The target is a DUF892 family protein from Halomonas. Its site combines a loop near the N-terminus with a helical surface of hydrophobic and charged side chains.

Target sequence: MNTLTTHTLLPLEQLALASAHETKERHRYRGLARRLRATAPEASRLMAELGRECEQRLETLRDAARALGLSACLVIDDTEASTSGKRQRLFSVDVALERQALKQTLESADASRRFFEWLLETNATPELYRPLLACVAQKRAECRVLGERLAQSSLEA

The starting design is a 64-residue minibinder: MRRARRRIRRLERAAGPRIAQMLESYLRSDDPEDREFGAFALLVLYPEYADEIEEVLREIDRAA

Predicted starting complex, target first:
């Protein structure tokens, strides 16, 4: 609790971090959807849906940036080069089997939820409170959906 | 650790006090997850210093 690395973040910093994170997550979910399409079509559709939710959150973040007059400053969101194969440490998934992919995806979603909770904790900008809270709520729901799908997979195996 | 603090001061002179504050927060953190989030933040916010940031983070991690 008292070991926080940063007390507060500036609004542009929070928007850039949230946008960079969601861009990487969108890329990850889209890749999982492609790799699972032939072998696990229901899991593939779930991953595609989660990728669309990342896109919706990115739109929400862009709207918040626009409301704050920071739209030009979010150029970082367009640097897709930073989303190469080096994103494994925080939110990577190794797709070998459907159940393993779901398990690793749940772990990554859990870390993503904690990351947004950290963003909310470091927020000192009132206009960003509701957008960040909405992102946290969506990440919590994502964790619940993945947990339920993983539990269902265990019973069917 | 003296090497890491010298590098932080060098980055502060080059990029301003904000990057140094974030690196000092990383140095003080005991939580691996807070360190992971802090490292991600540094690399997203200061991509032009990515190599230097990674060197400092490796030195801090090595000392821990």
């Amino acid at each position: 609790m008292n070991t926080l690395t940063t007390h507060t973040l500036l609004p542009l910093e929070q928007l850039a971090l949230a946008s960079a994170h969601e861009t990487k997550e969108r890329h990850r979910y889209r890749g999982l959807a492609r790799r699972l399409r032939a072998t696990a079509p229901e899991a593939s559709r779930l991953m595609a849906e989660l990728g669309r939710e990342c896109e919706q959150r990115l739109e929400t973040l862009r709207d918040a940036a626009r409301a704050l007059g920071l739209s030009a400053c979010l150029v970082i969101d367009d640097t897709e080069a930073s989303t190469s194969g080096k994103r494994q440490r925080l939110f990577s998934v190794d797709v070998a089997l459907e159940r393993q992919a779901l398990k690793q995806t749940l772990e990554s979603a859990d870390a993503s939820r904690r990351f947004f909770e950290w963003l909310l904790e470091t927020n000192a900008t009132p206009e960003l409170y509701r957008p960040l809270l909405a992102c946290v709520a969506q990440k919590r729901a994502e964790c619940r959906v993945l947990g339920e799908r993983l539990a269902q997979s265990s019973l069917e195996a | 650790m003296r090497r890491a603090r010298r590098r932080i001061r060098r980055l502060e002179r080059a990029a301003g006090p904000r990057i140094a504050q974030m690196l000092e927060s990383y140095l003080r953190s005991d939580d691996p997850e807070d360190r992971e989030f802090g490292a991600f933040a540094l690399l997203v916010l200061y991509p032009e210093y990515a190599d230097e940031i990674e060197e400092v983070l490796r030195e801090i991690d090595r000392a821990a």

The binder's second helix lies by the target's loop and Glu13, while its third helix covers the surface around target Leu17, Arg114 and Phe115. All structures and binding effects described here are computed, not measured. Each mutant carries substitutions in the binder and is compared with the reference, the best design so far.

Q: What do Glu33 to Pro and Phe37 to Leu, both in the third helix, do together?

A: They are predicted to impair binding. Proline gives up the salt bridge to target Arg114, and where Phe37 lies against target Arg114, Phe115 and Trp118, leucine reaches only Phe115. The binder shifts, and neither substitution can be blamed alone.

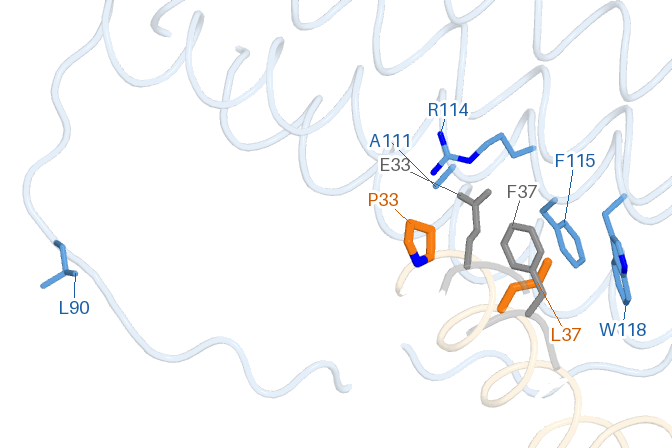
Glu33 to Pro and Phe37 to Leu near target Arg114, Phe115 and Trp118, with old side chains gray, new ones orange and target residues blue. Each close-up shows one of several predicted models, with close polar atoms joined by dashes; some don't hold up in repeat predictions, and the text doesn't count them.

Q: How does Arg18 to Gly with Glu36 to Ile fare?

A: The modelled interaction gets much weaker, with no reliable placement of the binder. Arg18, in the second helix, normally hydrogen-bonds to the target's Thr8 backbone and pairs with its Glu13. Binder Glu36 has no steady contact, so losing arginine is the likelier cause.

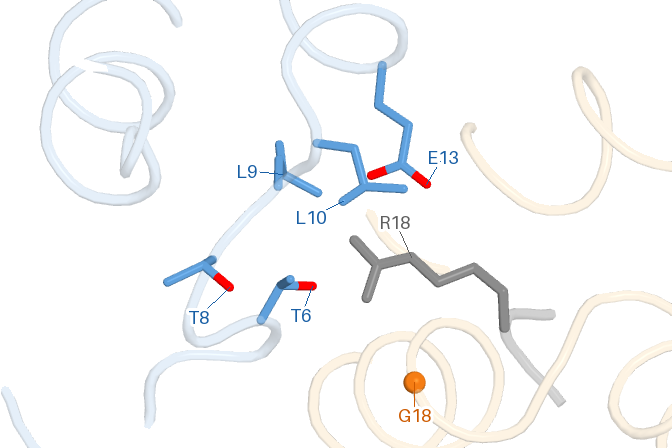
Arg18 to Gly, overlaid on the reference pose near target Thr8 and Glu13.

Q: What about Asp34 to Leu with Phe37 to Tyr?

A: This mutant is predicted to improve binding and becomes the reference. Tyrosine keeps a ring against target Phe115 and Trp118 and adds a hydrogen bond to the Phe115 backbone. Binder position 34 trades contact with target Thr5 for a graze of Trp118. The new bond plausibly helps, though neither substitution is tested alone.

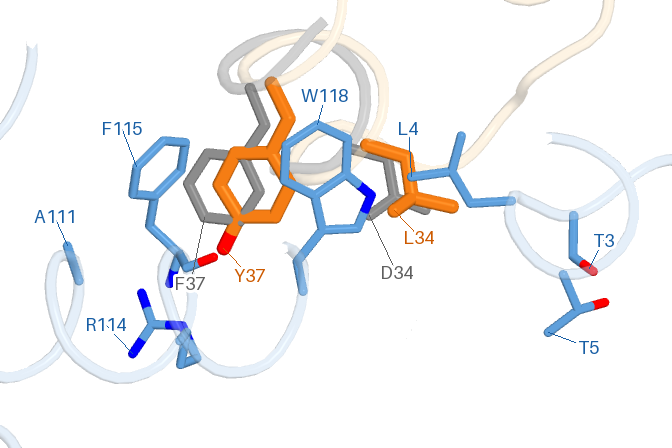
Asp34 to Leu and Phe37 to Tyr, with target Thr5, Phe115 and Trp118.

Q: What follows from Ser25 to Asn, in the second helix?

A: The modelled interaction gets stronger, and the substitution is kept. Serine only brushes target Leu4 and His7 in the reference, whereas the longer asparagine rests against His7 and hydrogen-bonds to it.

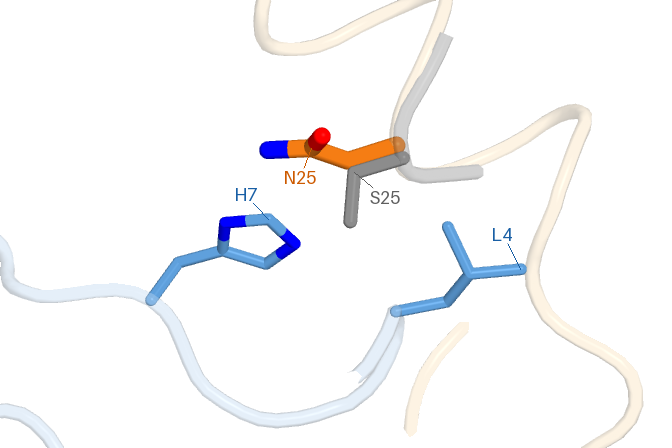
Ser25 to Asn beside target Leu4 and His7.

Q: What does Glu33 to Lys do?

A: It is predicted to be strongly deleterious. The salt bridge to target Arg114 gives way to two neighbouring positive charges, which presumably repel.

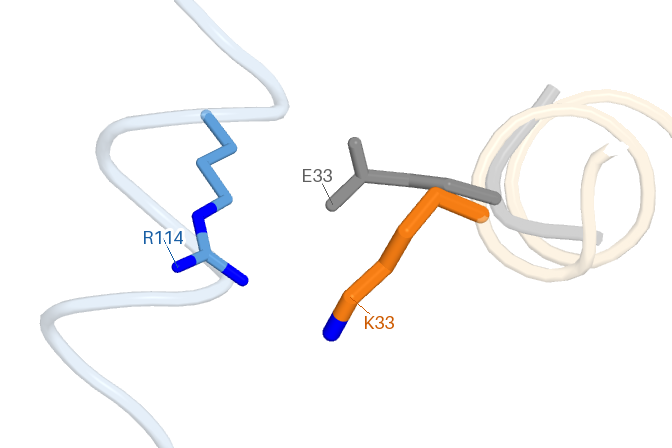
Glu33 to Lys beside target Arg114.

Q: And Arg18 to Leu with Asn25 to Glu?

A: Binding is predicted to be severely impaired, and no dependable pose emerges. Leucine cannot reproduce arginine's polar bonds to target Thr8 and Glu13, while glutamate may disturb the contact with target His7.

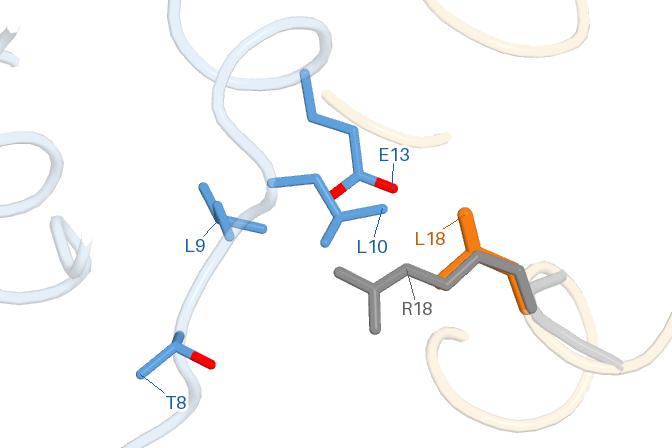
Arg18 to Leu, overlaid on the reference pose near target Thr8 and Glu13.

Q: How does Leu34 to Phe compare?

A: The modelled interaction gets far weaker. In the current reference Leu34 sits against target Thr5; phenylalanine loses that contact and only skims target Trp118. The ring may fit poorly, but this small change in contacts hardly explains so large an effect.

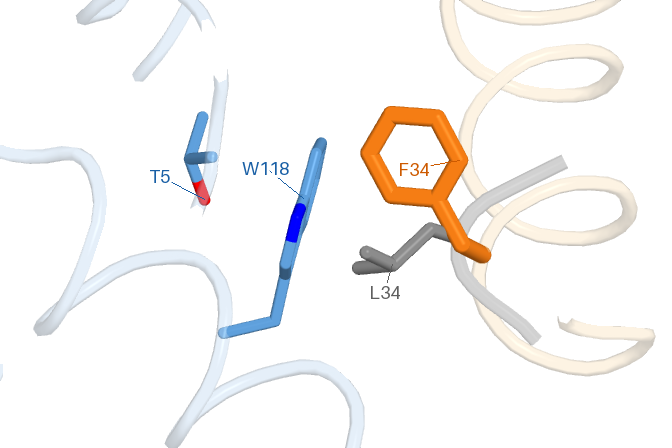
Leu34 to Phe, with target Thr5 and Trp118.

Q: What happens with Ala41 to Thr and Leu45 to Val, further along the third helix?

A: The pair is predicted to impair binding greatly. The positions still meet target Leu17 and Glu13, respectively, but the binder moves and its Val44 leaves target Ala20. Both new side chains branch close to the backbone, which may suit this helix and its close fit poorly.

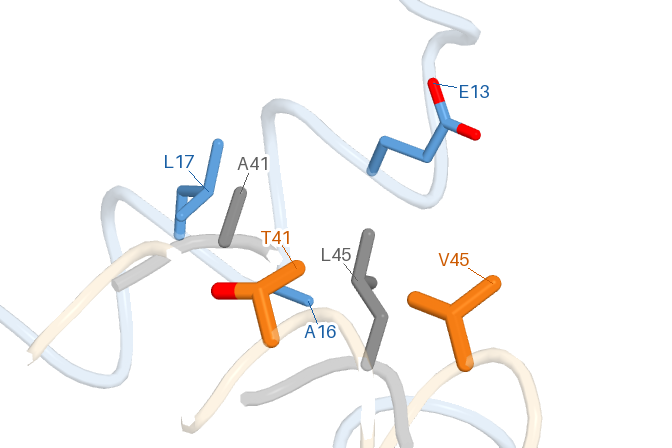
Ala41 to Thr and Leu45 to Val, with target Glu13, Ala16 and Leu17.

Q: What is the effect of Glu33 to Leu?

A: The prediction is strongly deleterious. Leucine makes only glancing contact with target Arg114, and the binder repositions. Losing the salt bridge thus appears costly even without introducing repulsion.

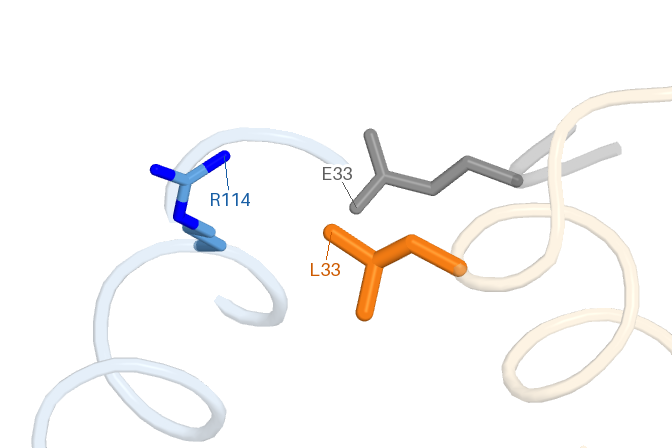
Glu33 to Leu beside target Arg114.

Q: What comes of Phe40 to Gln, midway along the third helix?

A: The modelled interaction becomes much weaker. The ring spans target Leu17, Ala20, His21 and Phe115, while polar glutamine scarcely reaches Leu17 and Phe115. The binder shifts and its Tyr37 loses the backbone hydrogen bond, suggesting that Phe40 also holds its neighbour in place.

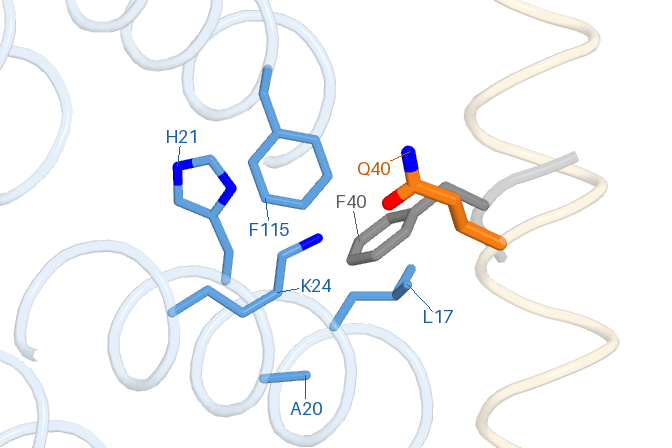
Phe40 to Gln among target Leu17, Ala20, His21 and Phe115.

Q: How do Arg18 to Lys and Tyr37 to Asn fare together?

A: They are predicted to impair binding sharply. Lysine retains the bonds to target Thr8 and Glu13, but asparagine loses the hydrogen bond to target Phe115 and the ring's packing there and on Trp118, and the pose changes. That points toward position 37, without showing that lysine is harmless.

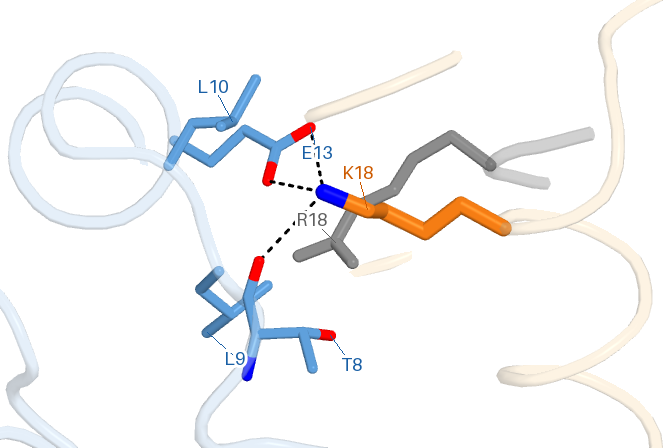
Arg18 to Lys near target Thr8 and Glu13.

Q: What does Arg18 to Ser do on its own?

A: It makes the modelled interaction far weaker. Serine hydrogen-bonds to target Glu13, but the salt bridge and the bond to target Thr8 disappear. The binder settles differently, with its Asp31 pairing with target Arg114. Such gains apparently cannot offset the losses, which include binder Tyr37 leaving target Trp118 and binder Phe40 leaving target Leu17.

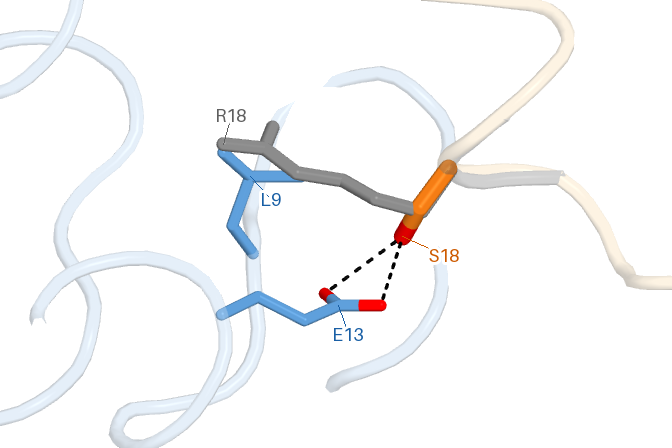
Arg18 to Ser near target Leu9 and Glu13, with the old binder overlaid on the new pose.

Q: What about Phe40 to Leu?

A: This mutant is predicted to be highly deleterious and cannot be placed with confidence. Hydrophobicity alone seems insufficient: leucine probably covers less of the patch between target Leu17 and Phe115 than the ring does.

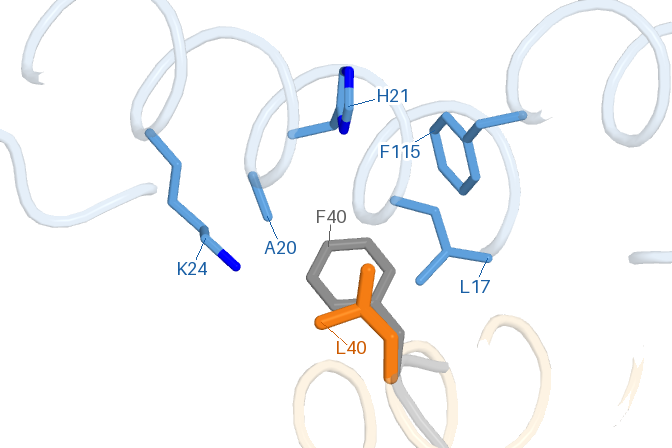
Phe40 to Leu, overlaid on the reference pose among target Leu17, Ala20, His21 and Phe115.

Q: What results from Val44 to Asn with Leu45 to Val?

A: Predicted binding is greatly impaired, leaving the pose uncertain. Val44 normally fits against target Ala16, Leu17 and Ala20, whose nonpolar side chains offer an amide no partner. Shortening Leu45 beside target Glu13 may also contribute.

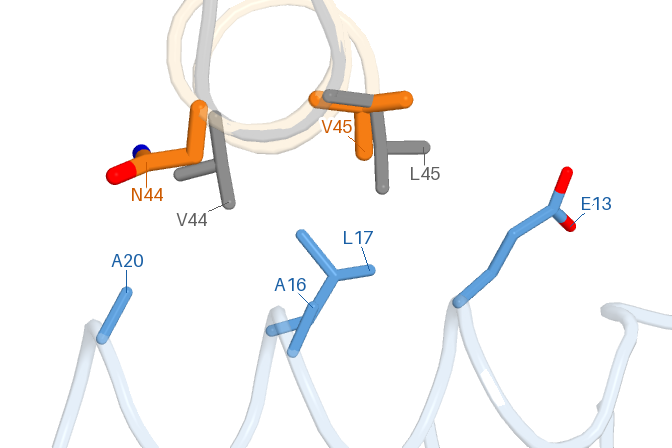
Val44 to Asn and Leu45 to Val, overlaid on the reference pose by target Glu13, Ala16, Leu17 and Ala20.

Q: How does Glu33 to Tyr fare?

A: The modelled interaction gets much weaker, with no trustworthy arrangement of the complex. Like the other replacements here, tyrosine lacks the negative charge that appears to suit target Arg114.

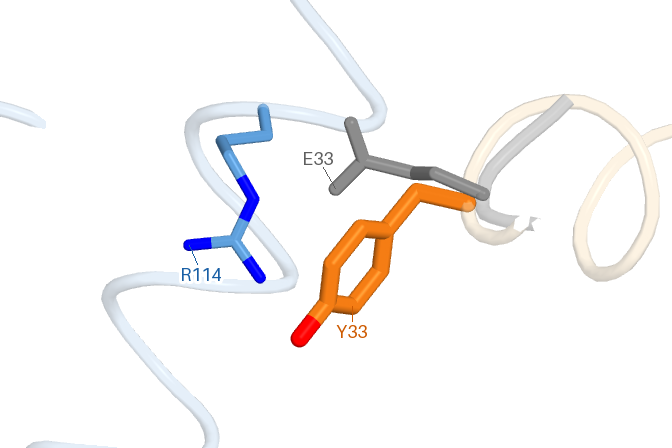
Glu33 to Tyr, overlaid on the reference pose beside target Arg114.

Q: And Arg18 to Ile with Val44 to Phe?

A: The combination is predicted to be very deleterious, and the binder's position is unresolved. Isoleucine cannot form arginine's bonds to target Thr8 and Glu13, and phenylalanine may crowd target Ala16 and Ala20. Their effects cannot be separated.

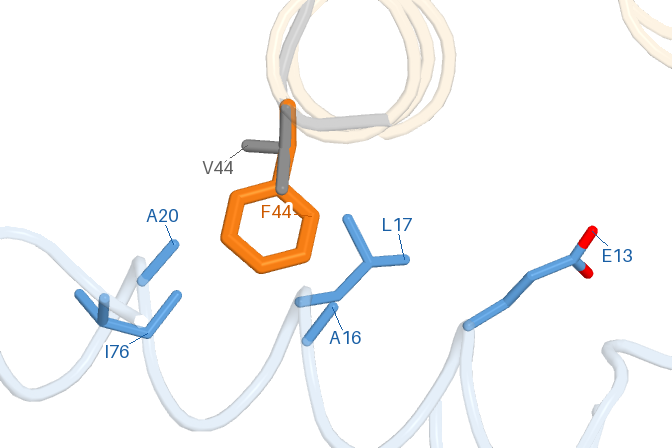
Val44 to Phe, overlaid on the reference pose near target Ala16, Leu17 and Ala20.

Q: What happens when Glu33 to Leu is combined with Leu34 to Phe?

A: The mutant is predicted to impair binding severely, as each substitution does alone. No reliable pose remains, plausibly because contacts with target Arg114 and Thr5 are disrupted together.

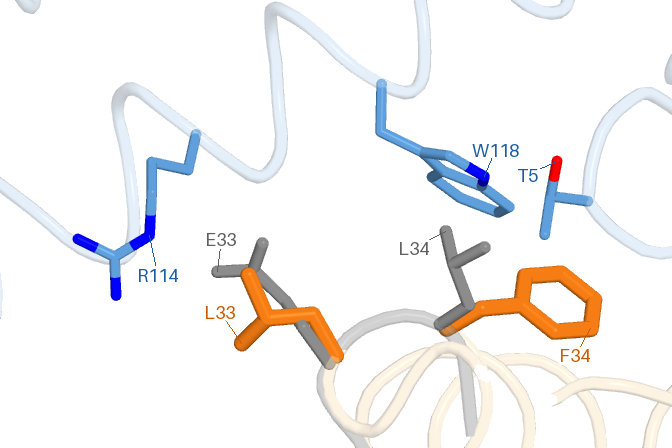
Glu33 to Leu and Leu34 to Phe, overlaid on the reference pose with target Thr5, Arg114 and Trp118.

Q: What does Met22 to Phe, in the second helix, do?

A: It is predicted to be beneficial and joins the reference. Methionine has no lasting contact with the target, whereas the ring nestles against target His7, Leu9 and Glu13. A broad, rigid side chain seems to fill unused space where the target's loop meets its helix.

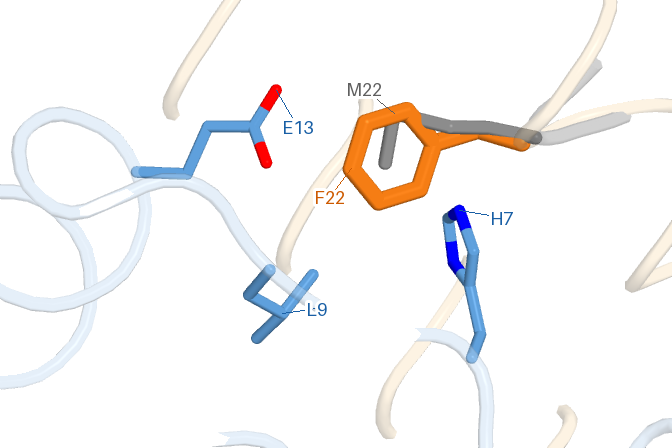
Met22 to Phe with target His7, Leu9 and Glu13.

The best design overall carries Met22 to Phe, Ser25 to Asn, Asp34 to Leu and Phe37 to Tyr. Its modelled interaction is much stronger than the starting design's, and its interface is predicted with confidence.

Final sequence: MRRARRRIRRLERAAGPRIAQFLENYLRSDDPELREYGAFALLVLYPEYADEIEEVLREIDRAA

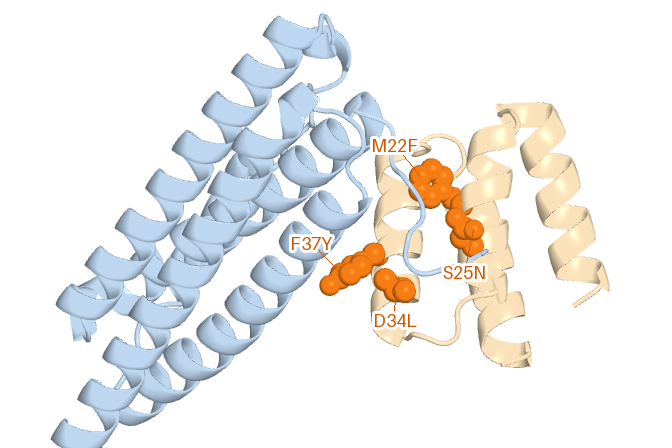
The final complex, with the target pale blue, the binder pale orange and side chains that differ from the start as orange spheres.

The predictions favor a binder with two charged anchors: Arg18 for the target's Glu13 and Thr8 backbone, and Glu33 for target Arg114. Between them, they favor aromatic rings, with binder Phe40 spanning target Leu17 to Phe115 and binder Tyr37 meeting target Phe115 and Trp118 while donating a hydrogen bond. Along the target's loop, they favor a ring at binder position 22 and an amide at 25, both engaging target His7.

Binder Ala41, Val44 and Leu45 appear best kept nonpolar and at their present sizes, although that evidence comes only from paired substitutions. The predictions argue against removing either anchor's charge, replacing the rings at binder positions 37 and 40 with smaller side chains, or enlarging binder Leu34 to phenylalanine.